# Mutating an antibody Fv against Cas2

The binder covers a patch of helix and loop on the CRISPR-associated endoribonuclease Cas2 from Bacillota, where acidic and basic side chains lie among nonpolar ones. It is an antibody Fv with a heavy and a light chain, each numbered sequentially. Every structure and every effect on binding described here is predicted by computer, not measured.

Target sequence: MLVLVVYDINTKFKHGEKRLLKIGQKCHSYGRRVQNSTYECIVDQSEYLKLKKAILDIIEMEVDSVRFYNLGKNYRTKIEVYGLDNGIDVDDNLIF

Starting design: VH: QVQLQESGPGLVKPSETLSLTCTVSGFEIDDYLLHWVRQAPGKGLEWLGVILDIDKSFYNTPFTSRLTISVDTSKNQFSLKLSSVTAADTAVYYCARSKSRKLDHWGQGTLVTVSS VL: EIVLTQSPDFQSVTPKEKVTITCRASQSVLILLHWYQQKPDQSPKLLIKHADILESGIPSRFSGSGSGTDFTLTINSLEAEDAATYYCQQGFKKPLTFGQGTKLEIK

The two are predicted to dock like this:
Amino acid sequence: MLVLVVYDINTKFKHGEKRLLKIGQKCHSYGRRVQNSTYECIVDQSEYLKLKKAILDIIEMEVDSVRFYNLGKNYRTKIEVYGLDNGIDVDDNLIF
Amino acid sequence: QVQLQESGPGLVKPSETLSLTCTVSGFEIDDYLLHWVRQAPGKGLEWLGVILDIDKSFYNTPFTSRLTISVDTSKNQFSLKLSSVTAADTAVYYCARSKSRKLDHWGQGTLVTVSS
Amino acid sequence: EIVLTQSPDFQSVTPKEKVTITCRASQSVLILLHWYQQKPDQSPKLLIKHADILESGIPSRFSGSGSGTDFTLTINSLEAEDAATYYCQQGFKKPLTFGQGTKLEIK
Repeated sequence: MLVLVVYDINTKFKHGEKRLLKIGQKCHSYGRRVQNSTYECIVDQSEYLKLKKAILDIIEMEVDSVRFYNLGKNYRTKIEVYGLDNGIDVDDNLIF
Repeated sequence: QVQLQESGPGLVKPSETLSLTCTVSGFEIDDYLLHWVRQAPGKGLEWLGVILDIDKSFYNTPFTSRLTISVDTSKNQFSLKLSSVTAADTAVYYCARSKSRKLDHWGQGTLVTVSS
Repeated sequence: EIVLTQSPDFQSVTPKEKVTITCRASQSVLILLHWYQQKPDQSPKLLIKHADILESGIPSRFSGSGSGTDFTLTINSLEAEDAATYYCQQGFKKPLTFGQGTKLEIK
């Protein structure tokens, strides 16, 4: 199934830049970055729970937010892309 | 090694202000939020509040008019002031740290008795 | 505020037995439910985070389960040192709240 992970990390609060990097690294293990703070992750249920718990252990809930959108197994018909498609980033050193 | 240690007077008179200090070591204070929790004798745990930074705190509803939590990062200390105390404020007071609203390290606690 | 109701309030138990403690939330807390152990005259200690993940250094005889409103702490083979009061805590909404506690004593 595809899970869309969308996050907004307060980089100005309590090592927020480090949290942002860690969340991106966790998401990258399961998927690809499609926008600045948005990953499309291909996971089964066990992998989804592991990813979710890892992200929850990183964020600071008072200042950060994360959303998980489960698009299911038949996700391709639910996604339309217009303009530049950033889903494949050949320059990984720019990914957070 | 992570340490939190409460300090302050063990006896406070009714109507006065209870004042406690928590001294921390062994971790970066900027990686965690700092909380006060209390436990009346023989009772359960009651969350008092959290401090995010020098000018932002959240207090549990019953305490919003009486409670102030502050931090002095240069001294690795944060403090609690609870005004207008009564016998109902007699408790063991704990400081604790959190990440993601989990309290993973606690001080040893200090008993504060409110009595004439 | 979110009320957490534990069951039982008290249990007298024999070593090596399996012990089950429940925590029910007044509304869903998703998986943001944590368990603490408080031994006599000590401060609480985090045992289990996110419903089912053991904190580092916690013996494997402890386990957790649940999501939403219903959660369980299990001790699969009770040791004498496990005599303590156990609290659940939700981290979903402020104010942070604790269950009323479950006291385990050794027979």

Each mutant is made from the current lead, the best design so far, and compared with it.

## Heavy D to E at position 30

Heavy D30, in CDR-H1, only grazes target K14 and H15. What does the longer E do?

The mutation is predicted to be tolerated, with no clear gain, and the lead stays. E30 rests against target H15, a contact that seems to add little.

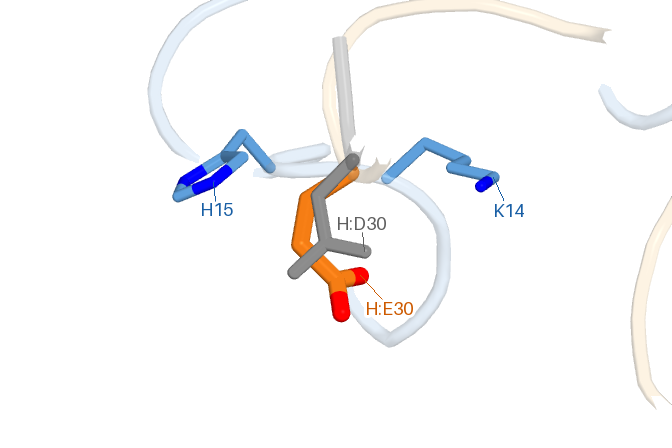
Heavy D to E at position 30, with the old side chain gray, the new one orange, and target K14 and H15 blue. Throughout, dashed lines are the polar contacts of just the one model drawn; some don't hold up in repeat predictions, and the text doesn't count them.

## Heavy L to E at position 52

Heavy L52, in CDR-H2, lies against target F13 and E62. How does E fare here?

It ranks lower and is dropped. No reliable pose emerges, but an acid plausibly suits neither an aromatic ring nor another acid as its neighbor.

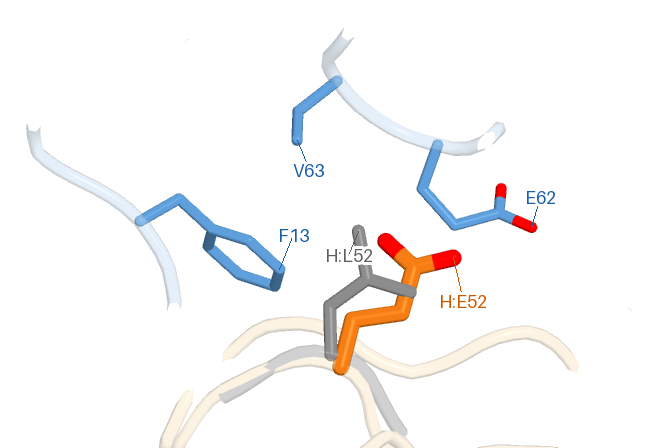
Heavy L to E at position 52, with target F13, E62 and V63.

## Heavy L to I at position 33

Heavy L33, in CDR-H1, touches target F13, K14, E60 and E62. Does switching to its isomer, I, matter?

Computed binding goes up, and this mutant becomes the lead. I33 keeps those contacts except K14. Heavy S100 gains hydrogen bonds to target E60 and M61 while losing its bond to L56, heavy R101 shifts its packing from target M61 to E62, and heavy L52 leaves target F13. Branching nearer the backbone may let CDR-H3 settle better against the target loop.

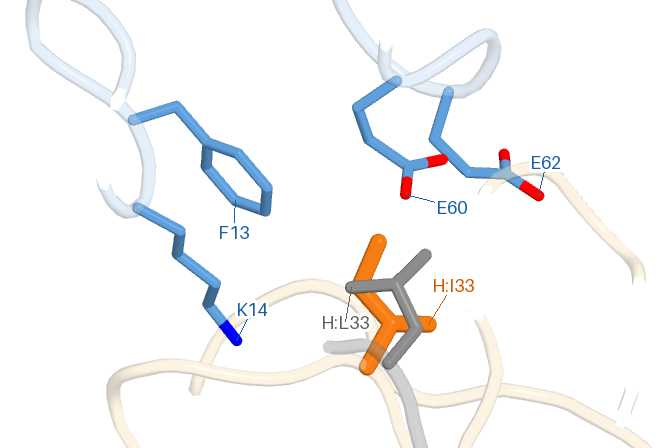
Heavy L to I at position 33, with target F13, K14, E60 and E62.

## Heavy I to Q at position 33

Heavy I33 now sits against target F13, E60 and E62. What happens with a polar Q?

The mutant is predicted to bind far worse, so I33 stays. It cannot be placed with confidence; a flexible amide is probably a poor substitute for a compact hydrocarbon beside target F13.

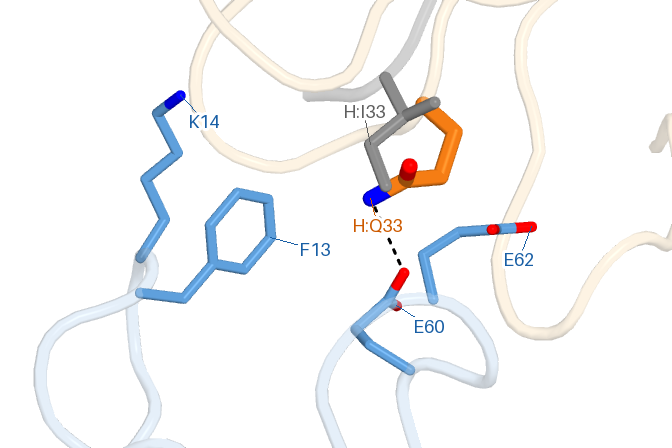
Heavy I to Q at position 33, with target F13, K14, E60 and E62.

## Heavy K to H at position 99

Heavy K99, in CDR-H3, hydrogen-bonds to the backbone of target D57. How does H compare?

It ranks higher and is carried forward. H99 leans on target D57 and hydrogen-bonds to the backbone of I59. A shorter, stiffer side chain that still offers hydrogen bonds may suit this spot, where the target helix gives way to a loop.

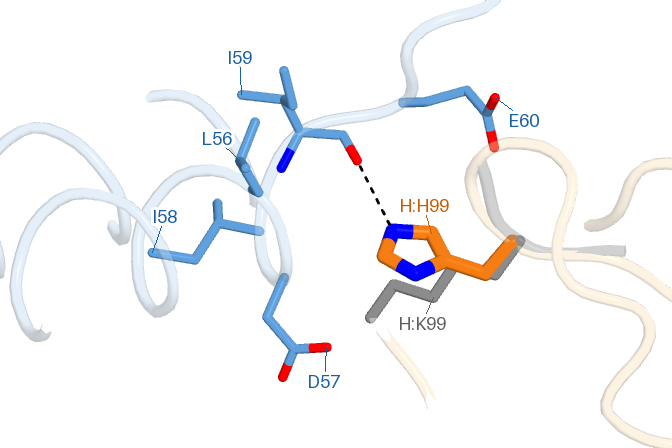
Heavy K to H at position 99, with target L56 through E60.

## Heavy S to R at position 100

Heavy S100, in CDR-H3, hydrogen-bonds to the backbone of target I59 and M61, nestles against M61, and bonds to E60 through its own backbone. What follows when it becomes R?

Computed binding goes down sharply, and S100 is kept. There is no trustworthy pose to inspect, but R is probably too large to lie so close to the target backbone.

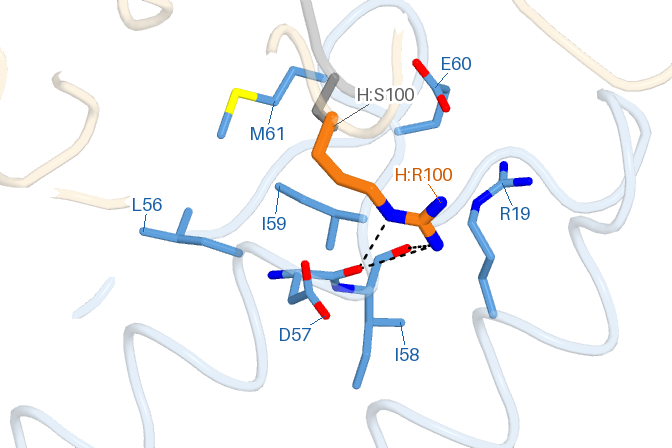
Heavy S to R at position 100, with target R19 and L56 through M61.

## Heavy Y to Q at position 32 and S to A at position 100

Heavy Y32, in CDR-H1, makes a backbone hydrogen bond to target K14, while heavy S100 bonds to target I59, E60 and M61. What if they become Q and A, respectively?

The pair is predicted to be severely damaging and is discarded, with its pose uncertain. A lacks the hydroxyl through which S100 bonds to the target backbone, but losing the ring of Y32 could also matter, and this mutant cannot separate the two.

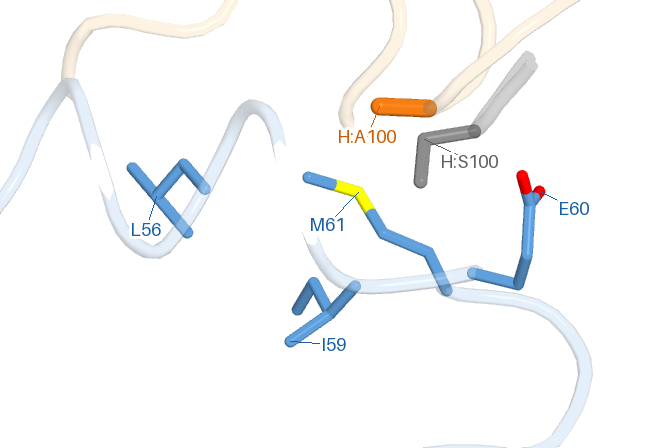
Heavy S to A at position 100, with target L56, I59, E60 and M61.

## Heavy R to Y at position 101

Heavy R101, in CDR-H3, lies along target E62 and forms a salt bridge with it. What is the effect of an aromatic Y?

This mutant ranks far lower, leaving the lead unchanged. No dependable complex is modelled. Y has bulk but no positive charge, so the missing salt bridge is a likely cause.

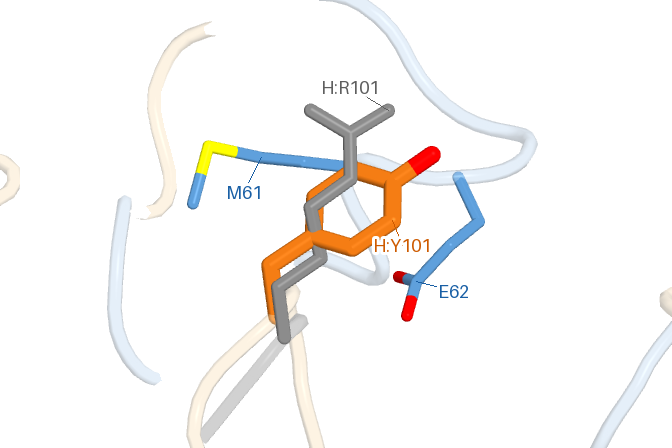
Heavy R to Y at position 101, with target M61 and E62.

## Heavy D to E at position 30 and L to K at position 52

In the current lead, heavy D30 brushes target K14 and heavy L52 touches target E62. How do E30 and K52 fare together?

The mutant is predicted to bind worse and is set aside. E30 has no lasting target contact, and K52 hydrogen-bonds to the backbone of target E62 without forming a salt bridge. Since E30 alone is tolerated in the starting design, suspicion falls on the loss of nonpolar L52, though that mutation is not isolated here.

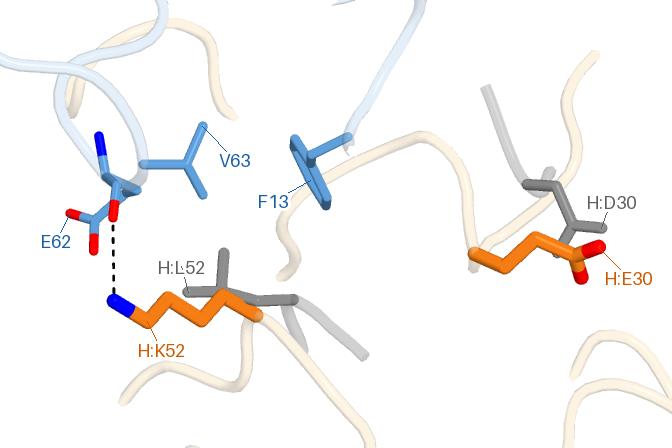
Heavy L to K at position 52 and D to E at position 30, with target F13, E62 and V63.

## Heavy R to G at position 101

Heavy R101 meets target E62 through both packing and charge. What happens when G removes the side chain?

Computed binding goes far down, and R101 remains. The pose is unreliable, but the loss with both Y and G suggests that the pairing with target E62 matters. G may also loosen the loop.

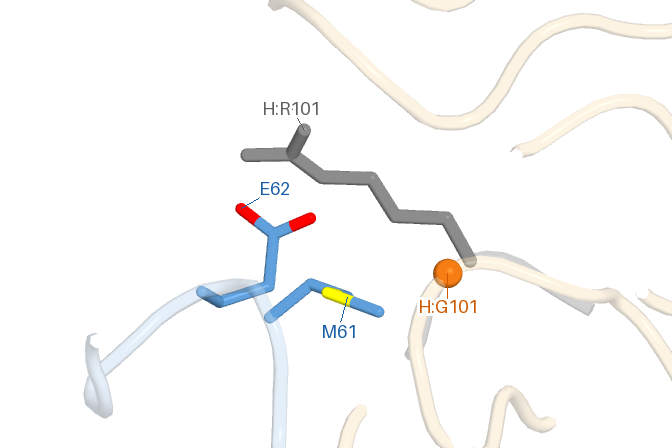
Heavy R to G at position 101, with target M61 and E62.

## Heavy D to E at position 30 and light F to I at position 92

Heavy D30 hardly reaches target K14, and light F92, in CDR-L3, has no consistent target contact. Do E30 and I92 make a difference?

The mutant ranks about level with the current lead and is not adopted. E30 only skims target K14 and I92 finds no stable partner, so both appear peripheral.

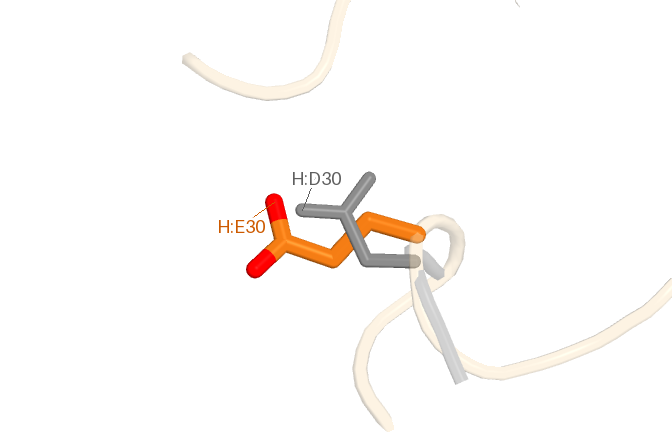
Heavy D to E at position 30, with no target residue near enough to draw.

## Heavy I to L at position 33

Heavy I33 contacts target F13, E60 and E62. With heavy H99 now present, what does a return to L do?

It is predicted to be damaging, and I33 stays. L33 regains target K14, heavy D30 and D31 gain hydrogen bonds to target K14 and H15, and heavy L52 meets target F13 again. However, heavy H99 and R101 lose their packing against target D57 and E62, and heavy S100 loses its bond to target M61. The CDR-H3 contacts seem to be worth more than those gained.

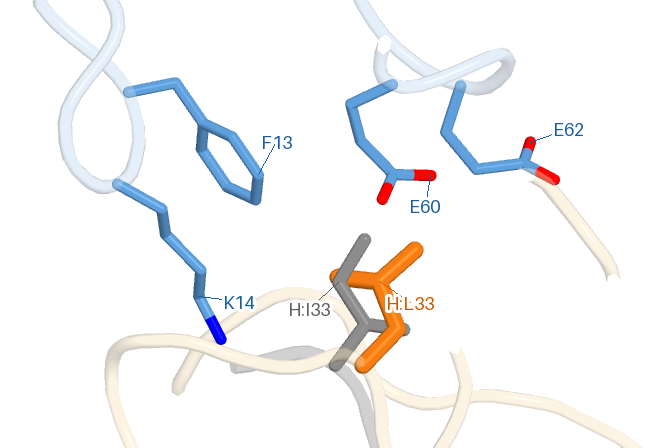
Heavy I to L at position 33, with target F13, K14, E60 and E62.

## Light I to D at position 31

Light I31, in CDR-L1, rests on K53 and L56 of the target helix. How does an acidic D do there?

It ranks lower and is not kept. D31 forms a salt bridge with target K53 but gives up the packing. An exposed charge pair probably does not repay the lost nonpolar contact.

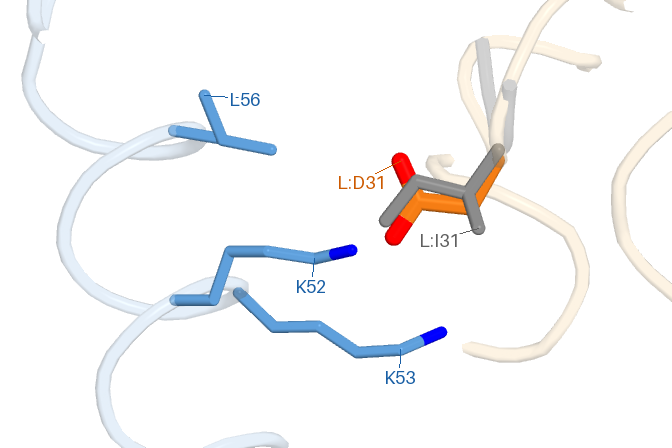
Light I to D at position 31, with target K52, K53 and L56.

## Heavy I to E at position 33

Heavy I33 has target F13, E60 and E62 as its neighbors. What comes of replacing it with E?

The mutation is predicted to be very damaging and is rejected. No convincing pose results. As with Q, a polar group probably fits poorly, and here the target's acids may add repulsion.

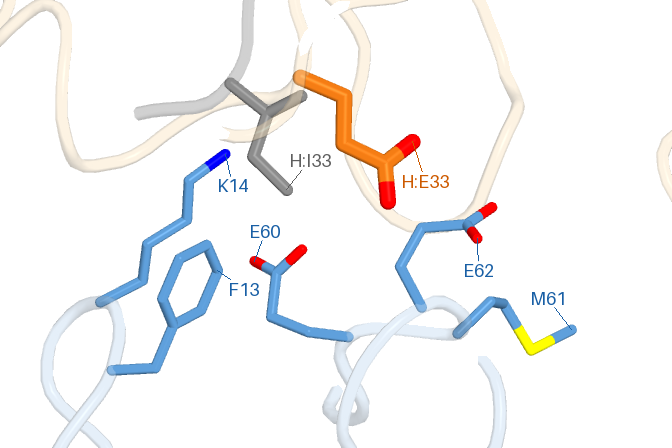
Heavy I to E at position 33, with target F13, K14, E60, M61 and E62.

## Heavy D to Y at position 104 and light K to R at position 94

Heavy D104, in CDR-H3, makes no regular target contact, while light K94, in CDR-L3, forms a salt bridge with target E62. What do Y104 and R94 change?

Together they are predicted to be advantageous, and both enter the lead. R94 keeps the salt bridge, and Y104 just reaches target D57. Heavy D31 gains a backbone hydrogen bond to target H15 and heavy L52 regains target F13, while heavy H99 stops leaning on target D57. Either the broader charged group of R or the removal of an acid near target D57 could help, but neither mutation can be credited alone.

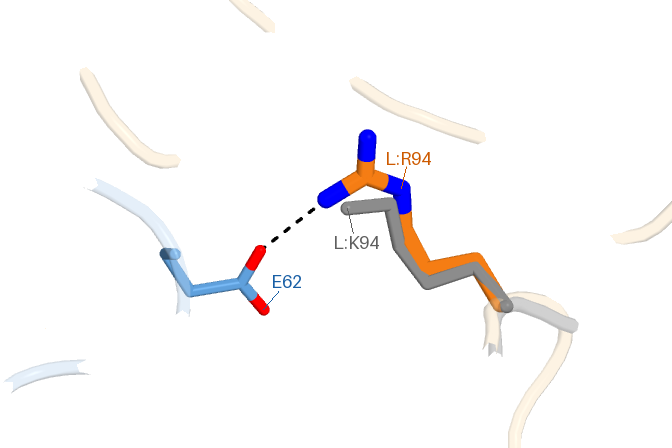
Light K to R at position 94, with target E62.

## Light A to V at position 51

Light A51, in CDR-L2, has no persistent contact with the target. Does a larger V matter?

The mutant is predicted to bind better and takes the lead. V51 has no stable target contact either, yet heavy H99 now touches target E60 and light I31 touches target K52. The effect is presumably indirect; the contacts do not show how it arises.

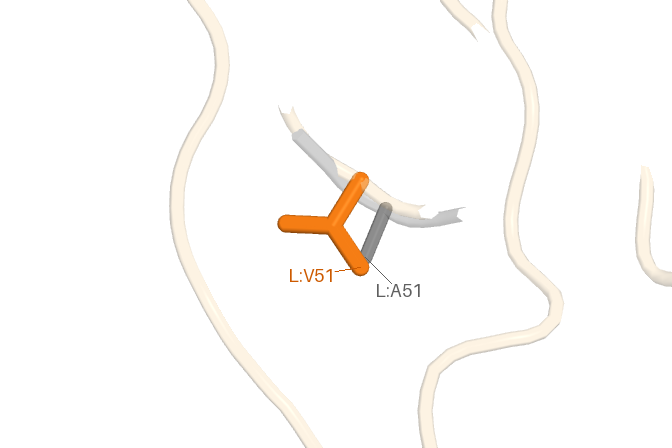
Light A to V at position 51, with no target residue near enough to draw.

## Light I to T at position 53

Light I53, in CDR-L2, lies against target K53. What does a smaller, polar T do?

Computed binding is about unchanged, and the lead keeps I53. T53 only grazes target K53. Heavy H99 loses a hydrogen bond to the backbone of target I58 and its contact with E60, and heavy Y104 loses a hydrogen bond to target D57. The contacts do not explain why these losses cost so little.

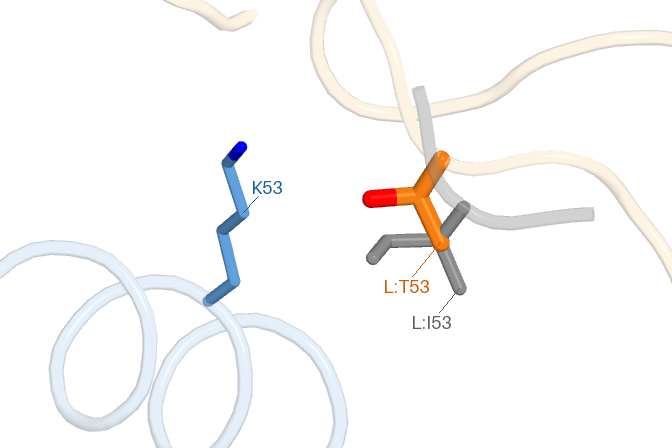
Light I to T at position 53, with target K53.

## Heavy L to T at position 52

Heavy L52 now touches target F13 and E62 and makes a backbone hydrogen bond to K14. How does T compare?

It ranks lower, so L52 stays. T52 retains only target E62, and the hydrogen bonds from heavy D31 to target H15 and from heavy Y104 to target D57 disappear. Together with the E and K mutants, this suggests a preference for nonpolar bulk here.

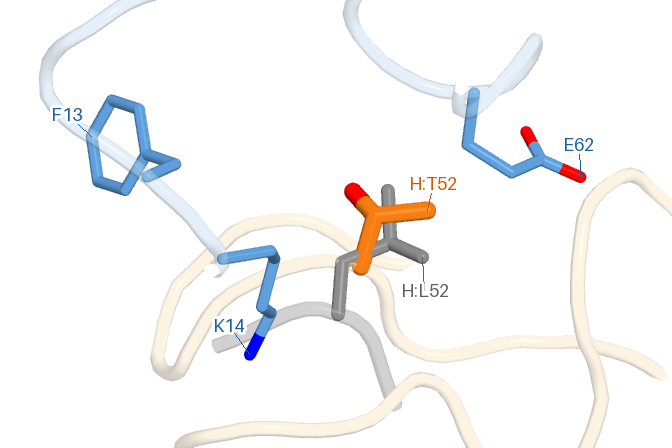
Heavy L to T at position 52, with target F13, K14 and E62.

## The final design

The best design is the lead reached with light A to V at position 51. It also carries light K to R at position 94 and, in the heavy chain, L to I at position 33, K to H at position 99 and D to Y at position 104. It ranks far higher than the start, and its interface is predicted with confidence.

Final sequences: VH: QVQLQESGPGLVKPSETLSLTCTVSGFEIDDYILHWVRQAPGKGLEWLGVILDIDKSFYNTPFTSRLTISVDTSKNQFSLKLSSVTAADTAVYYCARSHSRKLYHWGQGTLVTVSS VL: EIVLTQSPDFQSVTPKEKVTITCRASQSVLILLHWYQQKPDQSPKLLIKHVDILESGIPSRFSGSGSGTDFTLTINSLEAEDAATYYCQQGFKRPLTFGQGTKLEIK

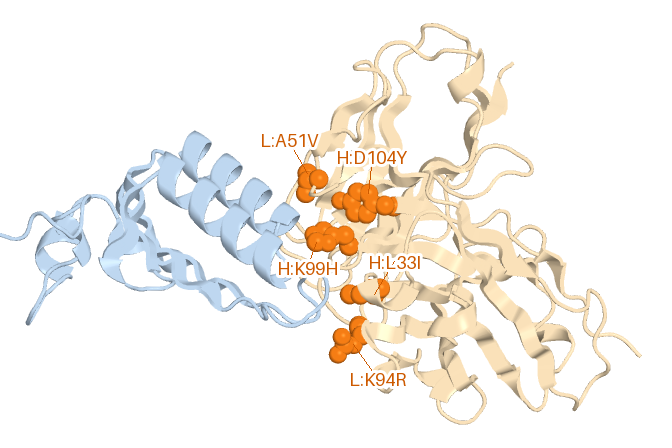
The final complex, with the target pale blue, the binder pale orange and the side chains that differ from the start as orange spheres.

## What this target wants from a binder

The predictions favor a close fit to the target loop from I59 to E62. Heavy position 33 does best with compact, nonpolar I against target F13, E60 and E62. Heavy H99 and the small hydroxyl of heavy S100 supply hydrogen bonds to the target backbone. Target E62 pairs with positive side chains at heavy 101 and light 94, and heavy position 52 favors nonpolar L beside target F13.

Along the target helix, the predictions favor nonpolar packing by light I31. Light K49 and D52 form salt bridges with target D57 and K53, respectively, though neither is tested. Light V51 is favored without steadily touching the target, and heavy Y104 and light R94 are supported only as a pair.

The predictions argue against polar or charged replacements at heavy 33 and 52, a bulky residue at heavy 100, loss of R at heavy 101, and trading the packing at light 31 for a salt bridge.